# Designing a minibinder against TsaE, one mutation at a time

The target is the tRNA threonylcarbamoyladenosine biosynthesis protein TsaE from Cardinium.

Target sequence: MILTSIEETLADTIHQLLHKAGSHRIFLLEGPIGAGKTTLIKGLCNALGVMDVVHSPTFALINEYKTIDNGCMYHFDCYRMHGISDAIALDFESYFSSGYYCFIEWPSKIEPILPEHHFLIRLEIATPNSRNLICSSY

Starting binder sequence: QSRYGQYLKRNPAFRRFYDAVKAGKSIEEFLKADGMSLEELLEKVRKDEHFRQLYEYAALKDAERQ

The two are predicted to dock like this:
Amino acid sequence: MILTSIEETLADTIHQLLHKAGSHRIFLLEGPIGAGKTTLIKGLCNALGVMDVVHSPTFALINEYKTIDNGCMYHFDCYRMHGISDAIALDFESYFSSGYYCFIEWPSKIEPILPEHHFLIRLEIATPNSRNLICSSY
Amino acid sequence: QSRYGQYLKRNPAFRRFYDAVKAGKSIEEFLKADGMSLEELLEKVRKDEHFRQLYEYAALKDAERQ
């Protein structure tokens, strides 16, 4: 599925992504720096009832956000990782198997431990003000 | 299929080694239980960056046990 997103239609884009994702909890976000991965994750989290401020976990590697239903969501940024050793040490697999939403930026850095079942979103810059979102459910 | 989530299907030895390391097994304990020779493991490490990183992590954990 391919979606074109601009800022004024982001809420519609979020709704369509969540509808297509269905029961998936593992979200993989690919795209270049500045493509809007964290902005998209913020929109997804807000629609899913996040209670915390969503921001990039670049230095922390993982942010945990509380939700209005007494659950949580996990946000990973693998950009600064040099390989899978941090993911092994922090037991990323336990987060992926938790049943909570996991939003993973720069997923190629941890390819060997990514679950087979996931929702993949690839962000492409179409114009300065628009993105193509290529979405695939696996 | 997604390009993600296929590595472990293509590399079942990686999954076995990874699981052993998470369970606290030494490299020697893994090799003995799995039946892989050290030479086989080192060839995988030479050919595959993910294997190399797992091996280095395992070696560090082995050294910490001393």
């Amino acid at each position: 599925m391919i979606l074109t997103s601009i800022e004024e239609t982001l809420a519609d884009t979020i709704h369509q992504l969540l509808h297509k994702a269905g029961s998936h909890r593992i979200f993989l976000l690919e795209g270049p720096i500045g493509a809007g991965k964290t902005t998209l994750i913020k929109g997804l989290c807000n629609a899913l009832g996040v209670m915390d401020v969503v921001h990039s976990p670049t230095f922390a590697l993982i942010n945990e956000y509380k939700t209005i239903d007494n659950g949580c969501m996990y946000h990973f940024d693998c950009y600064r990782m040099h390989g899978i050793s941090d993911a092994i040490a922090l037991d990323f697999e336990s987060y992926f198997s938790s049943g909570y939403y996991c939003f993973i930026e720069w997923p190629s850095k941890i390819e060997p431990i990514l679950p087979e079942h996931h929702f993949l979103i690839r962000l492409e810059i179409a114009t300065p003000n628009s993105r193509n979102l290529i979405c695939s459910s696996y | 299929q997604s390009r993600y989530g296929q590595y472990l299907k293509r590399n079942p030895a990686f999954r076995r080694f990874y699981d052993a390391v998470k369970a606290g097994k030494s490299i020697e304990e893994f090799l003995k239980a799995d039946g892989m020779s050290l030479e086989e493991l080192l060839e995988k490490v030479r050919k595959d960056e993910h294997f190399r990183q797992l091996y280095e992590y395992a070696a560090l954990k082995d050294a910490e046990r001393q």

All structures and outcomes here are computed predictions that have not been checked by measurement.

## Trial 1: p.Gln1Met

The binder's first residue, Gln1, only grazes target Tyr138. Methionine replaces its polar amide with a nonpolar side chain of similar length.

Predicted affinity is essentially unchanged, so the starting design remains the running best. Met1 makes the same marginal contact, while binder Tyr7 picks up target Glu111. The tip of the chain is probably too peripheral for this swap to matter.

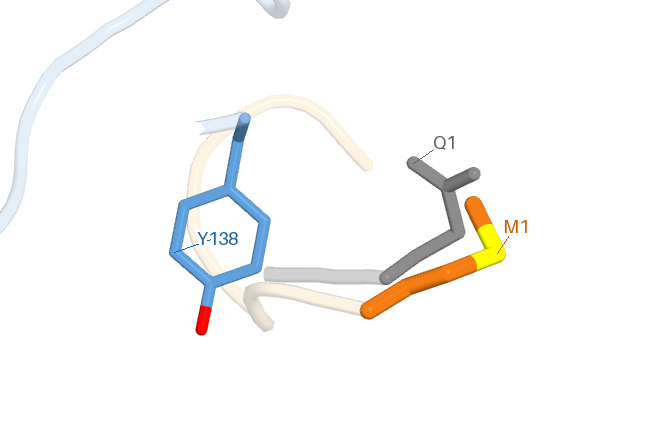
The p.Gln1Met mutation beside target Tyr138, with the old side chain in gray, the new one in orange and the target in blue. In every panel, a dashed line is a polar contact in that particular model; a bond that most other predictions lack is treated as absent in the text.

## Trial 2: p.Leu54Val

Leu54, in the binder's fourth helix, rests against target Ile88. Valine is also hydrophobic, but shorter and branched closer to the backbone.

The two designs come out about level in the prediction, and leucine stays. Val54 touches target Ile84 as well as Ile88, and binder Tyr57 gains target Ser85. Either aliphatic side chain seems adequate here, and the added contacts bring no evident benefit.

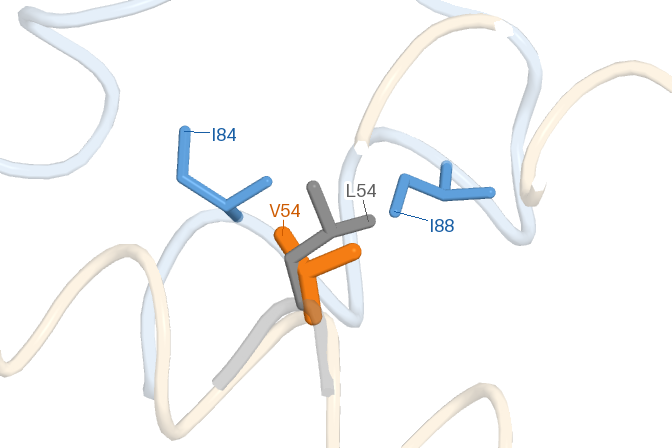
The p.Leu54Val mutation with target Ile84 and Ile88.

## Trial 3: p.Tyr7Glu

In the binder's N-terminal loop, Tyr7 lies against target Pro112. This mutation exchanges its aromatic ring for a negatively charged side chain.

Predicted affinity falls sharply, and Tyr7 is retained. The variant cannot be placed reliably on the target, so its contacts are unknown. Aromatic rings often stack well against proline, and glutamate plausibly gives up that packing while bringing a like charge near target Glu111.

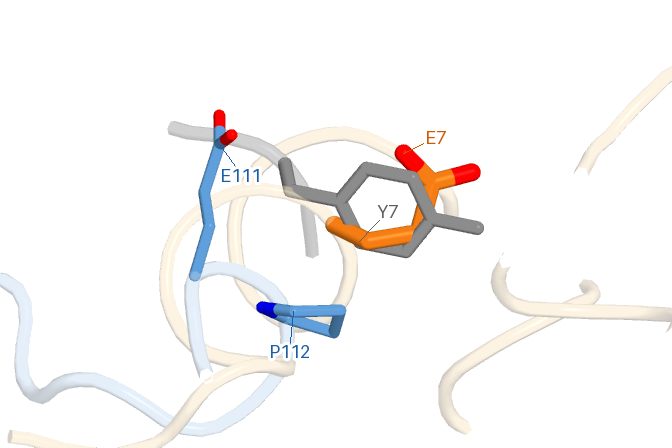
The p.Tyr7Glu variant superimposed on the earlier design's pose, with target Glu111 and Pro112.

## Trial 4: p.His50Phe

Binder His50 also meets target Pro112, reaching it from the fourth helix. Phenylalanine offers a larger ring without histidine's polar nitrogens.

The modelled interaction gets stronger, and this variant becomes the running best. Phe50 touches both Pro112 and Glu111 of the target. Elsewhere, binder Leu8 eases away from target Pro112, and binder Tyr57 trades target Ala89 for Ser85. The nonpolar ring likely covers the proline and the neighboring glutamate's carbon atoms better, at a lower cost in shedding water.

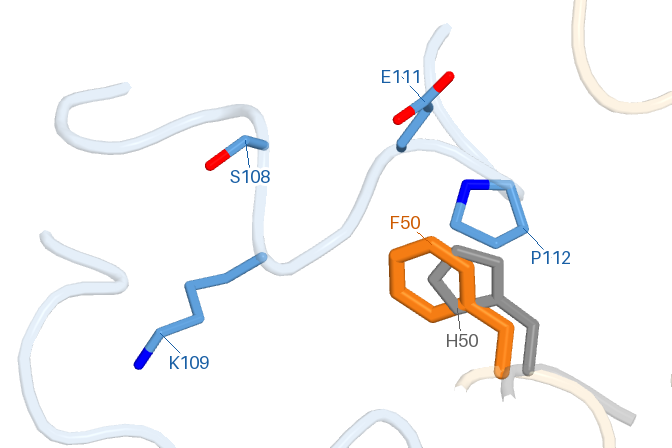
The p.His50Phe mutation with target Ser108, Lys109, Glu111 and Pro112.

## Trial 5: p.Tyr18His

Tyr18, in the binder's first helix, contacts target Ile88, Glu93 and Ile113. Histidine keeps a ring there, though a smaller and more polar one.

This variant comes out far behind the running best in the prediction and is dropped. No dependable bound arrangement emerges, so there are no new contacts to interpret. One possibility is that histidine supplies too little hydrophobic surface for the target's isoleucines.

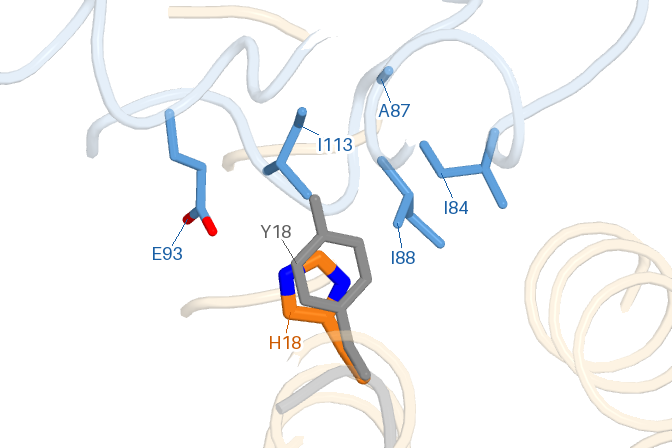
The p.Tyr18His variant overlaid on the earlier design's pose, with target Ile84, Ala87, Ile88, Glu93 and Ile113.

## Trial 6: p.Lys9Glu

Lys9, in the binder's N-terminal loop, forms a salt bridge with target Glu116. Glutamate reverses its charge.

Predicted affinity is lower, so the running best keeps lysine. Glu9 finds no stable partner on the target, and a salt bridge between binder Arg3 and target Glu111 also disappears. Replacing attraction with repulsion beside an acidic surface is the likely cause.

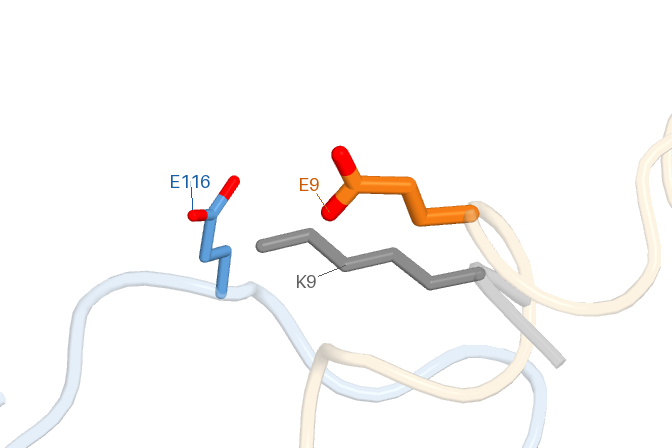
The p.Lys9Glu mutation with target Glu116.

## Trial 7: p.Phe14Met

From the first helix, binder Phe14 presses against target Pro112. Methionine keeps the position hydrophobic but replaces the rigid ring with a flexible chain.

The modelled interaction gets much weaker, and the mutation is discarded. Met14 leaves the proline and only brushes target Ile84. Binder Phe50 trades target Glu111 for Ile84, which binder Gln53 now touches too, and binder Arg3 pairs with target Glu30. These gains apparently cannot replace a ring against the proline.

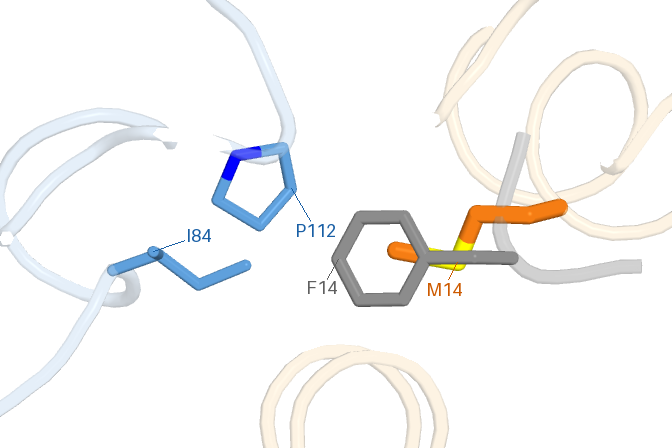
The p.Phe14Met mutation with target Ile84 and Pro112.

## Trial 8: p.Leu8Phe

In the running best, binder loop residue Leu8 makes only glancing contact with target Pro112. Phenylalanine adds bulk and an aromatic face.

Predicted affinity falls, and Leu8 stays. Phe8 reaches target Ile113, and binder Tyr18 gains a hydrogen bond to target Glu93. Binder Phe50 and Gln53 settle against target Ile84, but Phe50 loses target Glu111. The larger side chain may win its own contact by disturbing its neighbors.

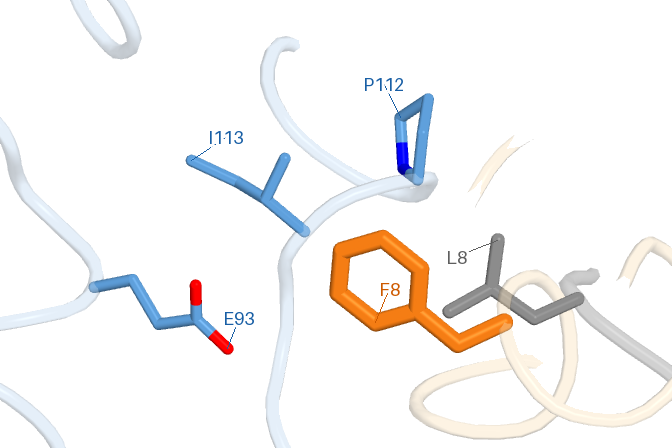
The p.Leu8Phe mutation with target Glu93, Pro112 and Ile113.

## Trial 9: p.Phe50Met

Binder Phe50 covers target Glu111 and Pro112. Here it becomes methionine, which is nonpolar but has no ring.

In the prediction the variant comes out far behind, leaving the running best as it is. Met50 keeps target Pro112 but exchanges Glu111 for Ile84. Binder Gln53 and Tyr57 gain contact with target Ile84 and Ala89, respectively. Hydrophobicity alone seems insufficient, which suggests that the ring's flat shape matters.

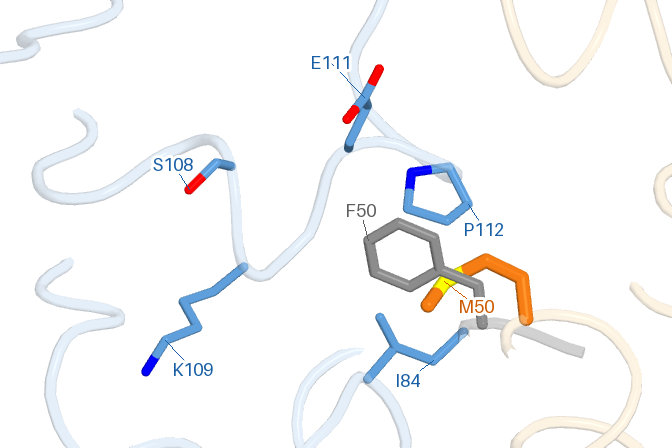
The p.Phe50Met mutation with target Ile84, Ser108, Lys109, Glu111 and Pro112.

## Trial 10: p.Phe50Leu

The same binder ring, lying over target Glu111 and Pro112, now gives way to branched, aliphatic leucine.

Predicted affinity is much lower, and Phe50 remains. Like methionine, Leu50 touches target Ile84 and Pro112 and misses Glu111. Binder Arg3 also loses its salt bridge to that glutamate, although binder Leu8, Gln53 and Tyr57 gain contacts. Two non-aromatic replacements behaving alike strengthen the case for a broad, flat side chain.

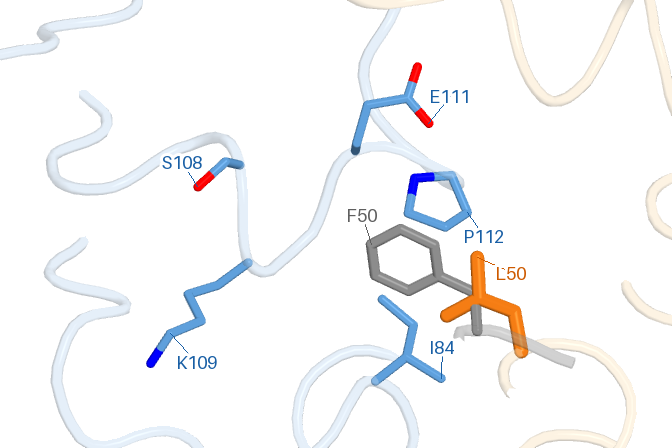
The p.Phe50Leu mutation with target Ile84, Ser108, Lys109, Glu111 and Pro112.

## Trial 11: p.Tyr7Phe

Binder Tyr7 sits against target Pro112. Phenylalanine removes only its hydroxyl group.

Predicted affinity holds about steady, and the running best keeps tyrosine. Phe7 contacts target Glu111 and Pro112. Among other shifts, binder Arg3 gains a salt bridge to target Glu30, while binder Lys9 loses its bridge to target Glu116. Read alongside trial 3, this suggests that the ring does the work and the hydroxyl is dispensable.

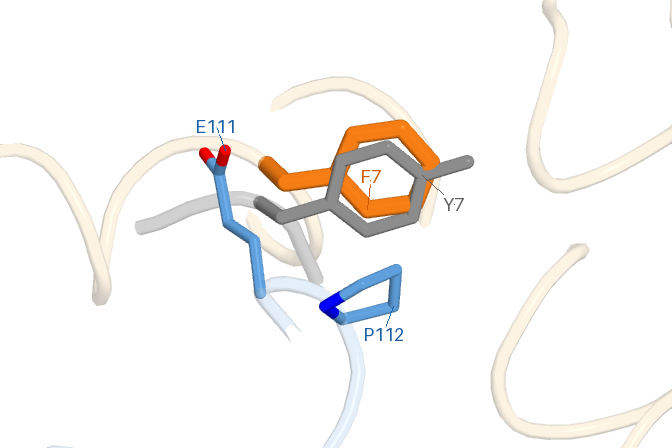
The p.Tyr7Phe mutation with target Glu111 and Pro112.

## Trial 12: p.Ser2Arg

Near the binder's N-terminus, Ser2 hydrogen bonds to target His118 and touches target Tyr138. Arginine is much longer and positively charged.

The variant comes out ahead in the prediction and becomes the running best. Arg2 leaves serine's partners, forming a salt bridge with target Glu111 and a backbone hydrogen bond with target Arg122. Binder Arg3 gives up its own bridge to that glutamate. Since one arginine takes over from another, the benefit may come from a better seating of the loop.

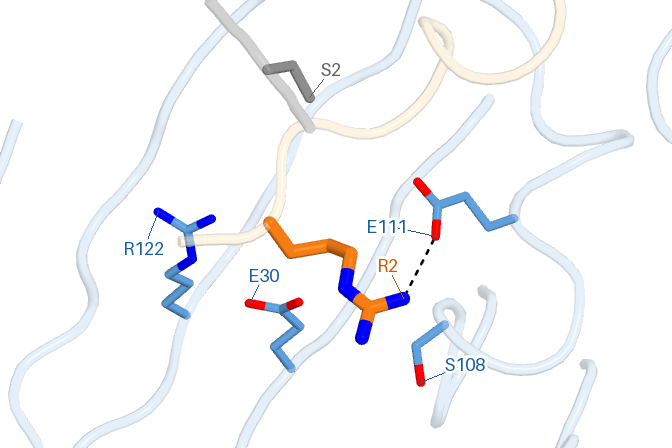
The p.Ser2Arg mutation, with the old binder superimposed on the new pose, beside target Glu30, Ser108, Glu111 and Arg122.

## Trial 13: p.Tyr7Arg

Binder Tyr7 now lies against both Glu111 and Pro112 of the target. Arginine replaces the ring with a positive charge near that glutamate.

Predicted affinity falls steeply, so Tyr7 stays. Arg7 forms a salt bridge with target Glu111 and still touches Pro112, but binder Arg2 and Arg10 both lose their bridges to the same glutamate. The new charge probably competes for an occupied partner while sacrificing the aromatic packing that tyrosine and phenylalanine share.

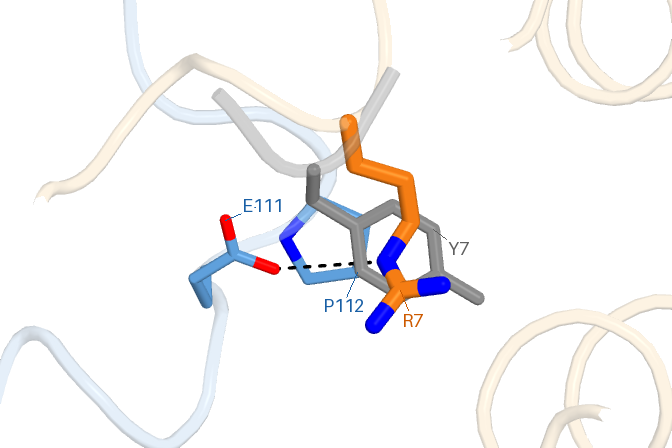
The p.Tyr7Arg mutation with target Glu111 and Pro112.

## Trial 14: p.Tyr57Ala

Tyr57, in the binder's fourth helix, contacts target Ser85 and Ile88. Alanine trims it to a methyl group.

Predicted affinity rises, and the mutation joins the running best. Ala57 only skims target Ser85. Binder Tyr18 shifts from target Glu93 to Ile84, and binder Lys22 meets target Ile88, although binder Asp19 comes close to the like charge of target Glu93. Removing the bulky ring may let the first helix settle better against the isoleucines.

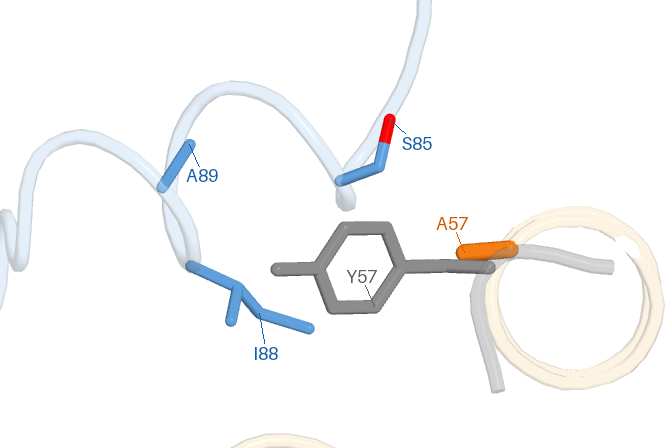
The p.Tyr57Ala mutation with target Ser85, Ile88 and Ala89.

## Trial 15: p.Gln53Val

Binder Gln53, in the fourth helix, touches target Ile84 and hydrogen bonds to its backbone. Valine is shorter and has a wholly nonpolar side chain.

The modelled interaction becomes far weaker, and glutamine is kept. Val53 touches target Ile84 and Ser85 but cannot make the hydrogen bond. Binder Tyr18, Lys22 and Phe50 lose target Ile84, Ile88 and Lys109, respectively. That bond likely helps hold the surrounding interface in position.

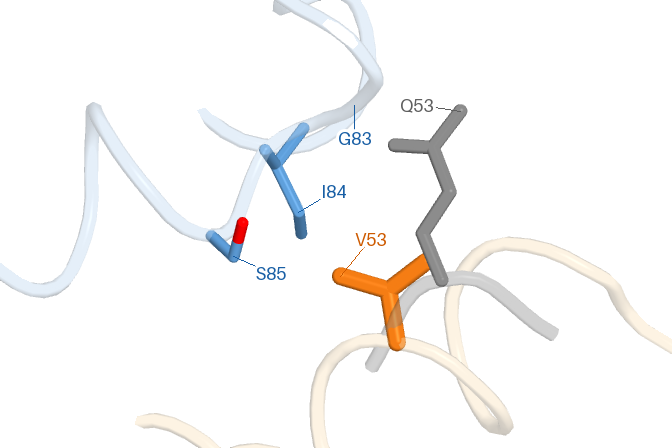
The p.Gln53Val mutation with target Gly83, Ile84 and Ser85.

## Trial 16: p.Phe50Met

With Arg2 and Ala57 in the binder, Phe50 spans target Lys109, Glu111 and Pro112. Methionine is tried in this new setting.

Predicted affinity is again much lower, and the running best stands. Met50 touches target Ile84 and Pro112, as in trial 9, while binder Tyr18 and Lys22 lose the packing they gained in trial 14. The preference for a ring appears to hold in both backgrounds.

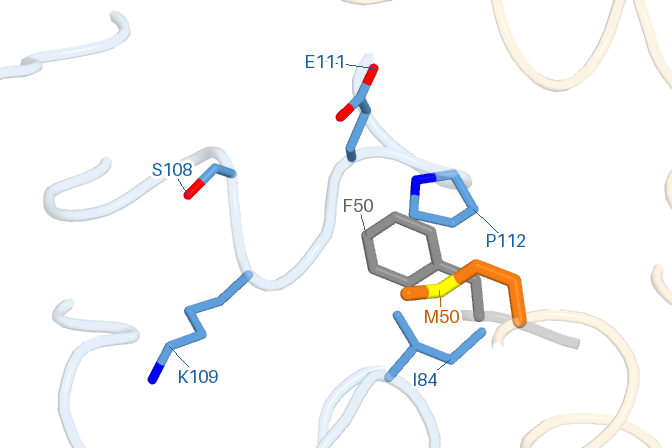
The p.Phe50Met mutation among target Ile84, Ser108, Lys109, Glu111 and Pro112.

## Trial 17: p.Phe50His

This mutation restores the binder's original histidine where Phe50 meets target Lys109, Glu111 and Pro112.

The reversion comes out far behind in the prediction and is not kept. His50 reaches only target Pro112. Binder Phe14, Lys22 and Leu54 gain contacts, but binder Arg15 loses its salt bridge to target Glu93, and binder Tyr18 loses target Ile84. Taken together, the variants at position 50 suggest that the side chain needs to be both aromatic and nonpolar.

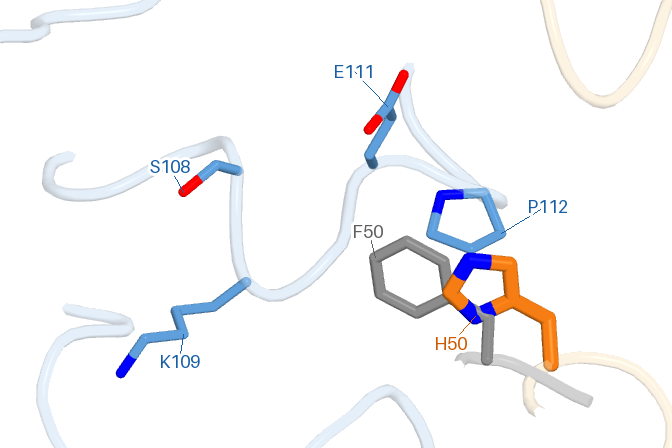
The p.Phe50His mutation with target Ser108, Lys109, Glu111 and Pro112.

## Trial 18: p.Phe14Leu

Binder Phe14 rests on target Pro112. Leucine suits a helix and is hydrophobic, but has a shorter reach.

Predicted affinity falls a long way, and phenylalanine stays. Leu14 makes no lasting contact with the target. Binder Leu8 moves against target Pro112, and binder Tyr18 loses target Ile84 while gaining a hydrogen bond to target Glu93. As with methionine, the replacement seems to lack the shape needed to meet the proline.

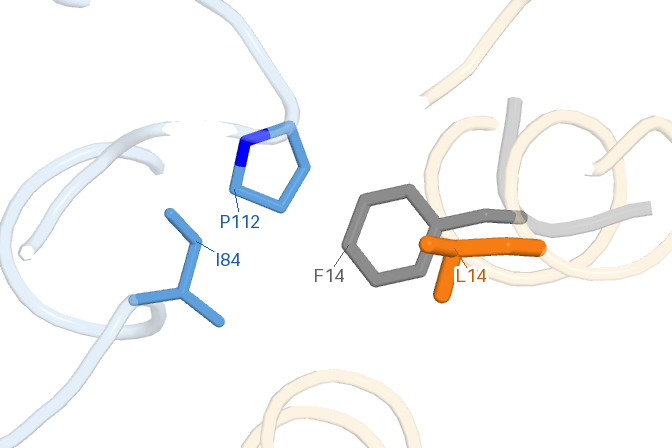
The p.Phe14Leu mutation with target Ile84 and Pro112.

## The final design

The overall best carries p.Ser2Arg, p.His50Phe and p.Tyr57Ala. Its predicted affinity is much higher than that of the starting design, and its interface is modelled with confidence.

Final binder sequence: QRRYGQYLKRNPAFRRFYDAVKAGKSIEEFLKADGMSLEELLEKVRKDEFFRQLYEAAALKDAERQ

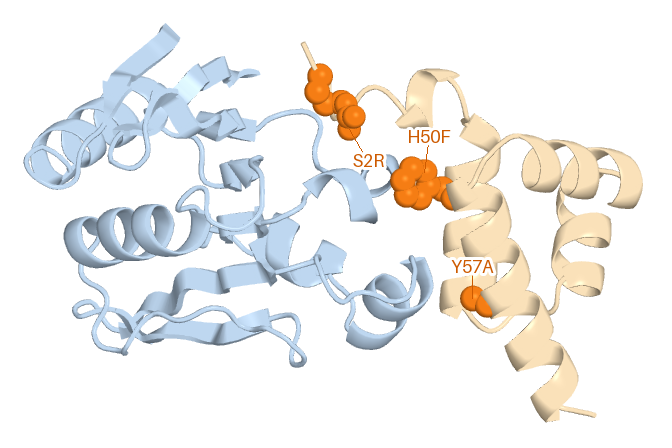
The whole final complex, with the target in pale blue, the binder in pale orange and the side chains that differ from the start as orange spheres.

## What this target wants from a binder

The predictions favor aromatic rings around target Pro112: tyrosine or phenylalanine at binder position 7, and phenylalanine at 14 and 50. Binder Tyr4 fits among target Leu28, Pro107, Leu114 and Leu120 and hydrogen bonds to target Glu30. It looks like an anchor, though no trial tests it.

Around target Ile84, Ile88 and Ile113, they favor the large ring of binder Tyr18 and the hydrogen bond from binder Gln53 to the target backbone. Leucine and valine serve about equally at binder position 54, and alanine is preferred to tyrosine at 57.

The target's acidic residues appear to suit positive partners. In the final model, binder Arg10, Arg15 and Lys22 pair with target Glu111, Glu93 and Asp91, respectively. The predictions also favor binder Arg2 over serine and Lys9 over glutamate, although neither one's salt bridge persists in the final model.

The changes to avoid, according to the predictions, are a charge at binder position 7, an acid at 9, leucine or methionine at 14 or 50, histidine at 18 or 50, phenylalanine at 8 and valine at 53.